Client: The target is glutathione-dependent formaldehyde-activating enzyme from Alphaproteobacteria: MATTGKCHCGAISWSADGPPEHHAVCHCSDCRRWSGAPMVGWIAWRADRVTINGATARYHSSQHGTREFCGACGTGLFYRNPEVLPGIIDIQSGTLDDPESQPPGAQIMVKERLGWAPGIADLPAFQTYPGVD

The starting antibody Fv, numbered sequentially along each chain, is: VH: QVQLQQPGAELVKPGASVKLSCKASGYTFTDHLLNWVKQRPGQGLEWIGNVYPSDGDTNYNEKFKNKATLTVDTSSSTAYMQLSSLTSDDSAFYYCVRDRGYAFDYWGQGTLVTVSA VL: EIVMTQAAPSVPVTPGESVSISCRSSKSLLVQGRFSALNWFLQRPGQSPQLLIYRASNRASGVPDRFSGSGSETAFTLRTSRVEAEDVGVYYCMQTVEIHPTFGSGTKLELK

In silico complex, binder last:
Amino acid sequence: MATTGKCHCGAISWSADGPPEHHAVCHCSDCRRWSGAPMVGWIAWRADRVTINGATARYHSSQHGTREFCGACGTGLFYRNPEVLPGIIDIQSGTLDDPESQPPGAQIMVKERLGWAPGIADLPAFQTYPGVD
Amino acid sequence: QVQLQQPGAELVKPGASVKLSCKASGYTFTDHLLNWVKQRPGQGLEWIGNVYPSDGDTNYNEKFKNKATLTVDTSSSTAYMQLSSLTSDDSAFYYCVRDRGYAFDYWGQGTLVTVSA
Amino acid sequence: EIVMTQAAPSVPVTPGESVSISCRSSKSLLVQGRFSALNWFLQRPGQSPQLLIYRASNRASGVPDRFSGSGSETAFTLRTSRVEAEDVGVYYCMQTVEIHPTFGSGTKLELK
């Protein structure tokens, strides 16, 4: 059964056959800055198991690391680094069509984790917005 | 044997352009990126930019983005750097160098560009 | 951009002596927690640079085992245990962790 996902506007879609190699939440500053988010979920497959529809825009964040995103809506999608992750494509797990089906199994780069990130569960929580729910 | 072959010297006039070549052999040209590095005689090393031969994408040091243009011809396994509007400040050795696995592992012999009236 | 600092512009040596050359970076060179993206080069007079060490501690092919590299995320050392005449030249460190690689200013190894 294939796992699927897409960017916000739908111009880029992807599908992956079989189980993922791993799913982790990354706290590194590169991931945070590129995505504009306090942490980023990465779910990975062997690249030959993944089909991508649509043309992504690319950003070379390092000599060997490439980040791919939708040029129309800006959704971050893929990371490749053939020198560190040979034959692997990392996919931002926020782009999953069914994100509850594939929970992460680990956190990585916690040495760079924002100091407040572990305490998010202790913040006041609203079903929608303050003063509405 | 991995080799990056560059011509030894180019003598050019101020205001002209020059196109430097870097012919790769001994490996699959599209598998690894190429970088260009400037070195004035007796001086240190300065990165100009790179090119990804698989798709032709490039990245430039901001200092050189209006000076250098990097291209590849995959059919001949050759990378090129065009330097425009040459001045005496452009007189230097120019190296092409392969980056494989976070290593600048093979350097061309360098082309000495001399800009003189 | 990441600044690479080689504090010593030259190091005089006698043949057979052990020497160390230092390099510091303004930012961590760690690549995804796996290795530091630090190269060491030797440029002999009249020659292009030659890779000695990559990923901080790995010797390049054909480099004598008297050369070794060590270091952590921001502080690195190149060591040669027995200097030979062919080791004379300028030693450069370089980072490749970011899209814009940067070089140290070089340390010249001089006999006597």

Consultant: All structures and shifts in binding here are computed predictions, not measurements.

Client: The first design combines heavy Y52->F and Y102->D with light R34->I and P101->R. What happens?

Consultant: Predicted affinity falls sharply, and no reliable pose emerges. In the starting design, heavy Y52 hydrogen-bonds to the backbone of target Q63, while heavy Y102 lies against target H64 and E83 and bonds to N81. Losing the first tyrosine's hydroxyl and the second's ring may both matter.

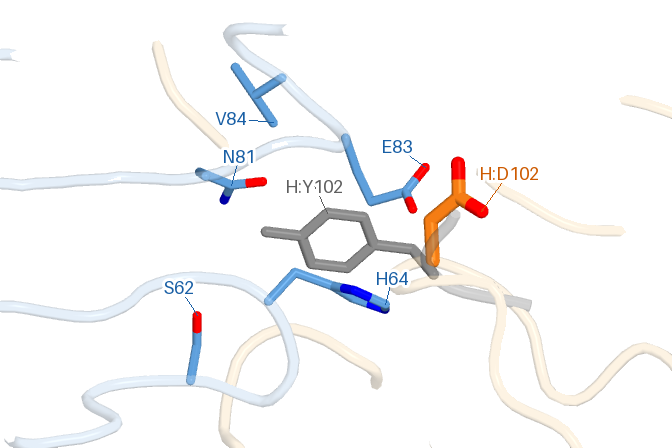
Heavy Y102->D near target H64, N81 and E83, overlaid on the earlier pose, with the old side chain gray, the new orange and the target blue. These views use one predicted model apiece and draw its polar contacts as dashes; some don't hold up in repeat predictions, and the text doesn't count them.

Client: What about heavy Y52->D with light Q32->N, I99->P and P101->I?

Consultant: They are predicted to be very harmful, leaving the pose uncertain. Light Q32 hydrogen-bonds to target Y79, which a shorter asparagine might not reach. Proline could also distort light 99, whose backbone bonds to target Q63.

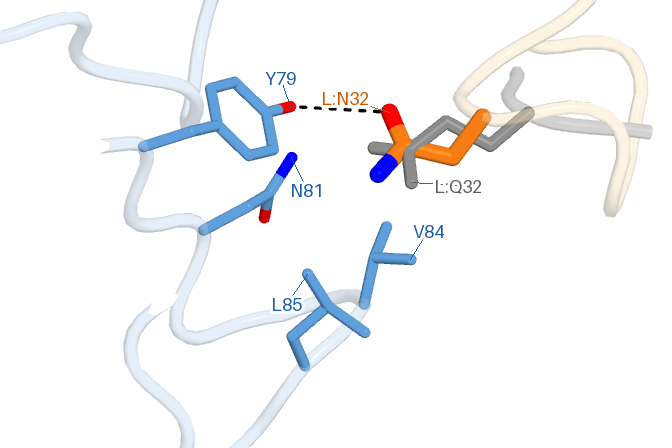
Light Q32->N beside target Y79 and V84.

Client: And light T96->G with I99->Q?

Consultant: The pair is predicted to be harmless, though no improvement, so we keep the starting design. Light T96 only grazes target Q63, and glycine makes no lasting contact. Light Q99 gives up isoleucine's packing against target H60 but hydrogen-bonds to the backbone of H60 and S62, perhaps an even trade.

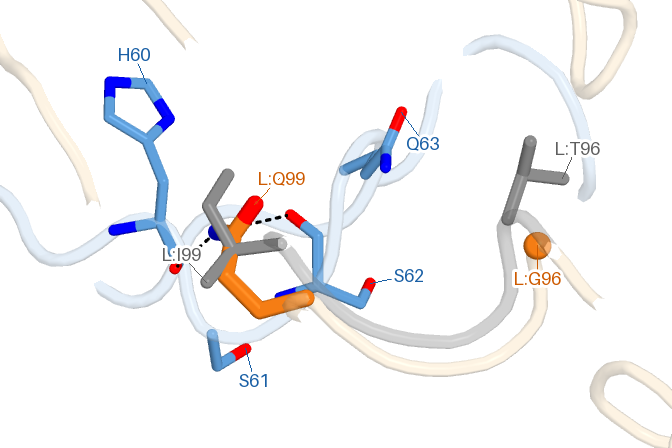
Light I99->Q and T96->G by target H60, S62 and Q63.

Client: Next are heavy D99->F, G101->L and Y102->R, plus light P101->T.

Consultant: Predicted affinity falls a long way. Heavy D99 and Y102 both hold target H64, and phenylalanine cannot reproduce the aspartate's hydrogen bond. That is a plausible cause, but there is no dependable pose to check.

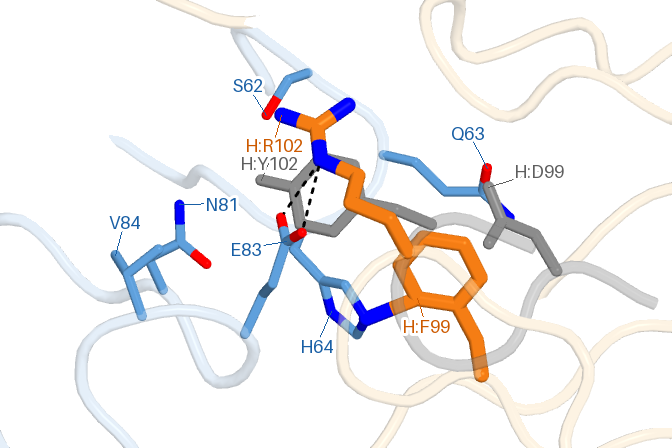
Heavy Y102->R and D99->F around target H64, N81 and E83.

Client: How does heavy N50->Y do with light V97->Y, I99->Q and P101->T?

Consultant: This set is predicted to be harmful, and its placement is unclear. Heavy N50 hydrogen-bonds to target Q63, where tyrosine may be too bulky. Light Q99 is tolerated in the third design, so suspicion leans toward the other changes.

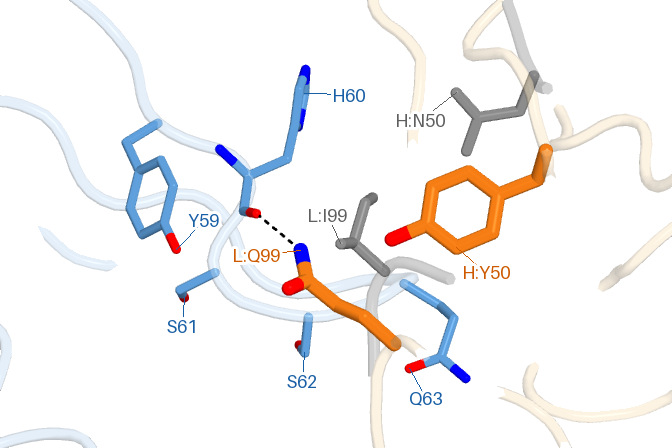
Light I99->Q and heavy N50->Y near target H60, S62 and Q63.

Client: Suppose we pair heavy Y52->F with light I99->N?

Consultant: Predicted affinity falls, with no trustworthy pose. Phenylalanine keeps the ring that meets target H60 but lacks a hydroxyl to bond with Q63's backbone. Asparagine may also cover target H60 and S62 less well than isoleucine.

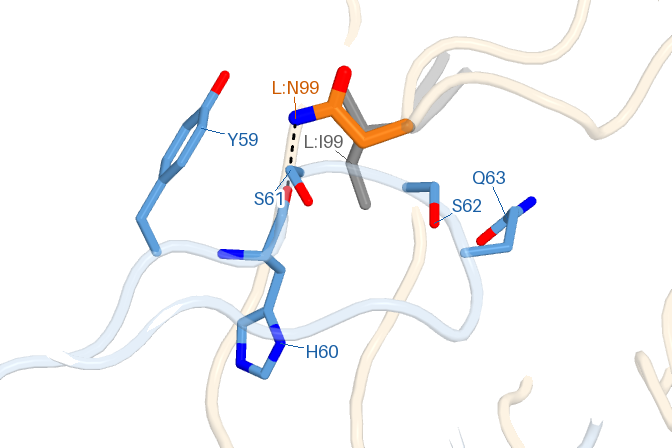
Light I99->N next to target H60, S61 and S62.

Client: What of heavy Y52->R and light V31->G?

Consultant: Together they are predicted to be severely harmful, and the pose is unresolved. Arginine replaces the ring against target H60 and may bring positive charge close to target R58. Light V31 only brushes target V84, though glycine could loosen CDR-L1.

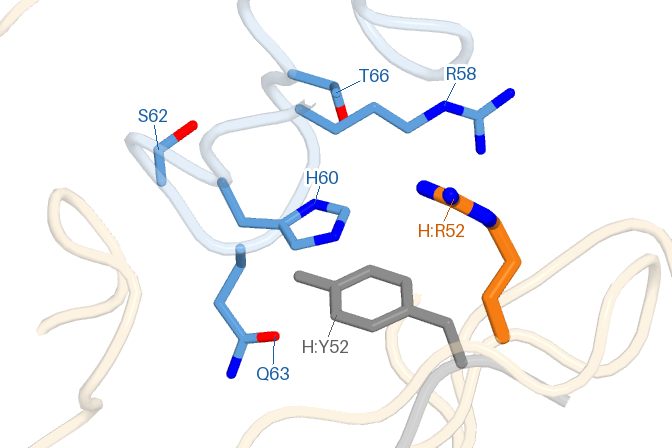
Heavy Y52->R among target R58, H60 and Q63.

Client: And heavy G101->Y with light G33->L?

Consultant: Predicted affinity falls steeply, without a credible pose. Heavy G101 just skims target H64 and E83, and light G33 has no stable contact, so lost contacts explain little. These loops may need glycine's small size or backbone freedom.

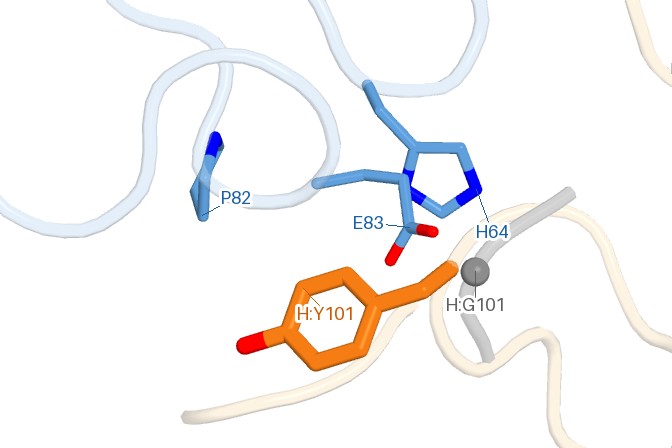
Heavy G101->Y near target H64, P82 and E83.

Client: How about light I99->R and P101->V?

Consultant: Predicted affinity rises, making this the best design so far. Where isoleucine meets target H60 and S62, the longer arginine lies along Y59, H60 and S61 and hydrogen-bonds to Y59. Valine nestles against target Q63, which proline hardly reaches. Heavy Y52 also gains packing with target Q63 and a bond to S62's backbone. Fuller coverage of this stretch probably helps, though neither change can be credited alone.

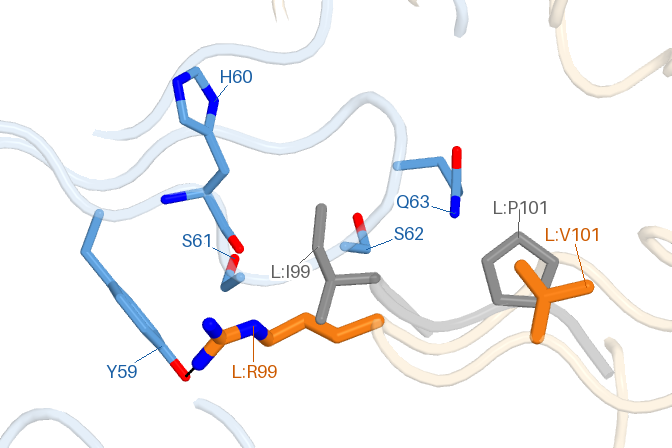
Light I99->R and P101->V along target Y59 to Q63.

Client: On top of that, what do heavy D55->E and F104->Y with light Q32->H and T96->N do?

Consultant: They are predicted to be helpful, and all carry forward in the best design so far. Light H32 preserves glutamine's hydrogen bond to target Y79 and its packing with Y79 and V84. Heavy Y104 now grazes target Q63, light N96 stays marginal, and light R99's backbone gains a bond to Q63. Yet heavy E55 rests on target R58 without the former salt bridge, and light R55 loses its own to target E83. The contacts don't clearly explain the gain.

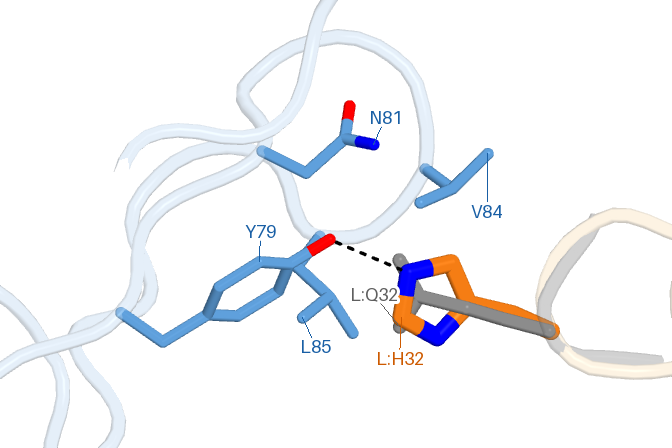
Light Q32->H beside target Y79 and V84.

Client: What follows from heavy N59->H and Y102->Q?

Consultant: Predicted affinity falls heavily, and the pose becomes doubtful. Heavy N59 has only slight contact with target H60, so the likelier cause is losing heavy Y102's broad ring against target H64 and E83.

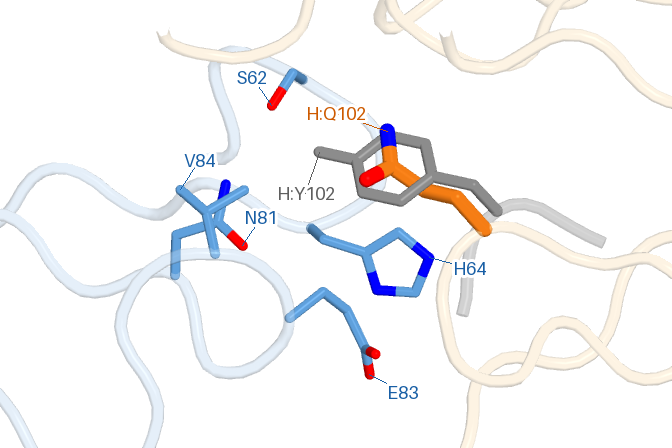
Heavy Y102->Q by target H64, N81 and E83.

Client: Now take heavy D99->L with light H32->N, V97->Y and R99->P.

Consultant: That is predicted to be very harmful, with no convincing pose. Leucine cannot replace heavy D99's hydrogen bond to target H64, and proline lacks light R99's reach to target Y59. Either loss could contribute.

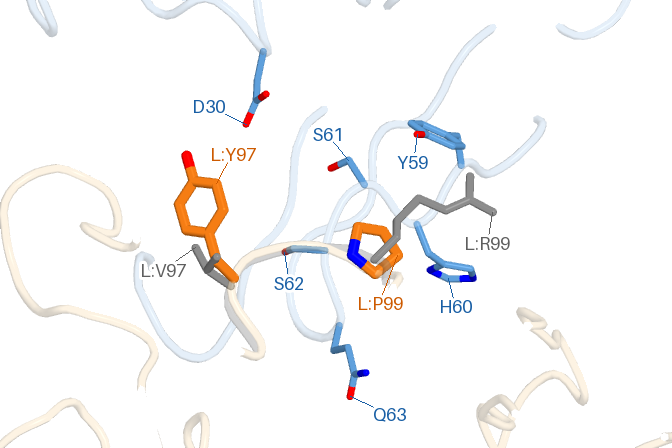
Light R99->P and V97->Y near target Y59 to Q63.

Client: What about heavy E55->R with light H32->D, R34->P and F35->Y?

Consultant: A large fall in affinity is predicted, and the placement is uncertain. Arginine at heavy 55 would face target R58, inviting repulsion. The light changes alter the CDR-L1 residues surrounding target V84, whose hydrophobic side chain probably suits aspartate poorly.

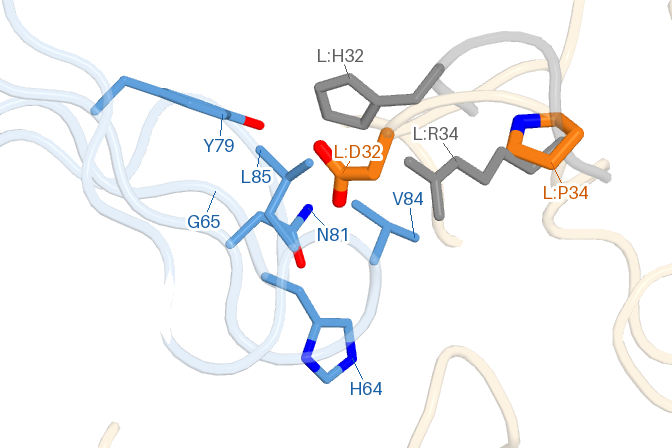
Light H32->D and R34->P near target Y79 and V84, overlaid on the earlier pose.

Client: And heavy D99->Q and Y102->L with light R34->W and N96->Q?

Consultant: Predicted affinity falls markedly, with no settled pose. Glutamine lacks the charge of heavy D99 beside target H64, and leucine cannot supply heavy Y102's hydrogen bond to target N81. Tryptophan might also crowd target V84, where light R34 sits.

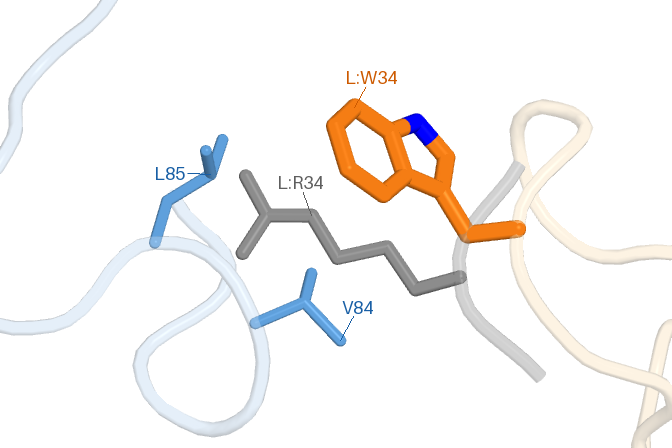
Light R34->W by target V84 and L85, overlaid on the earlier pose.

Client: What do heavy N59->I and R100->K give?

Consultant: Predicted affinity rises, so this becomes the best design so far. Heavy I59 lightly touches target Q63 as well as H60, while heavy 100 makes no steady contact before or after. Light E98 gains a backbone-to-backbone hydrogen bond with target Q63, and heavy Y52 loses its bond to target S62. A subtle resettling may be responsible, but the contacts leave the cause open.

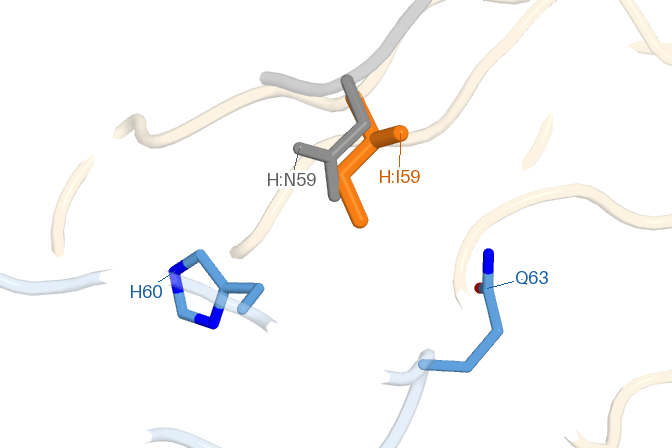
Heavy N59->I next to target H60 and Q63.

Client: Which design is best overall?

Consultant: That last one, with a confidently modelled interface and predicted affinity far above the start. It carries heavy D55->E, N59->I, R100->K and F104->Y, and light Q32->H, T96->N, I99->R and P101->V: VH: QVQLQQPGAELVKPGASVKLSCKASGYTFTDHLLNWVKQRPGQGLEWIGNVYPSEGDTIYNEKFKNKATLTVDTSSSTAYMQLSSLTSDDSAFYYCVRDKGYAYDYWGQGTLVTVSA VL: EIVMTQAAPSVPVTPGESVSISCRSSKSLLVHGRFSALNWFLQRPGQSPQLLIYRASNRASGVPDRFSGSGSETAFTLRTSRVEAEDVGVYYCMQNVERHVTFGSGTKLELK

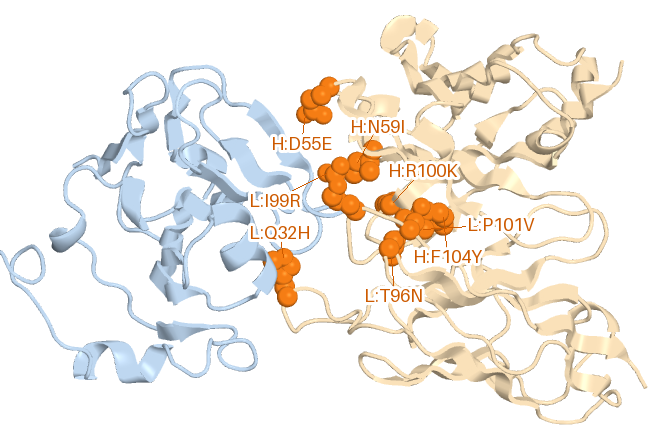
The whole final complex, with the target pale blue, the binder pale orange and side chains that differ from the start as orange spheres.

Client: So what does this target want from a binder?

Consultant: The predictions favor enclosing target Q63 and H64. Q63 takes hydrogen bonds from heavy N50 and Y52 and the backbone of light E98 and R99, with hydrophobic support from heavy L33 and light V101. H64 suits an acid at heavy 99 and a tyrosine at heavy 102, which also reaches target N81 and E83.

Around that core, they favor a long hydrogen-bonding side chain at light 99 along target Y59 to S61, and acids at heavy 55 and 57 facing target R58. Light 32 suits histidine or glutamine against target Y79, light R34 and F35 cover target V84, and light E73 pairs with target K111.

They argue against replacing heavy Y52, D99 or Y102, enlarging the glycines at heavy 101 and light 33, putting proline at light 99, or adding positive charge near target R58. Since these changes always come in groups, each warning is an inference.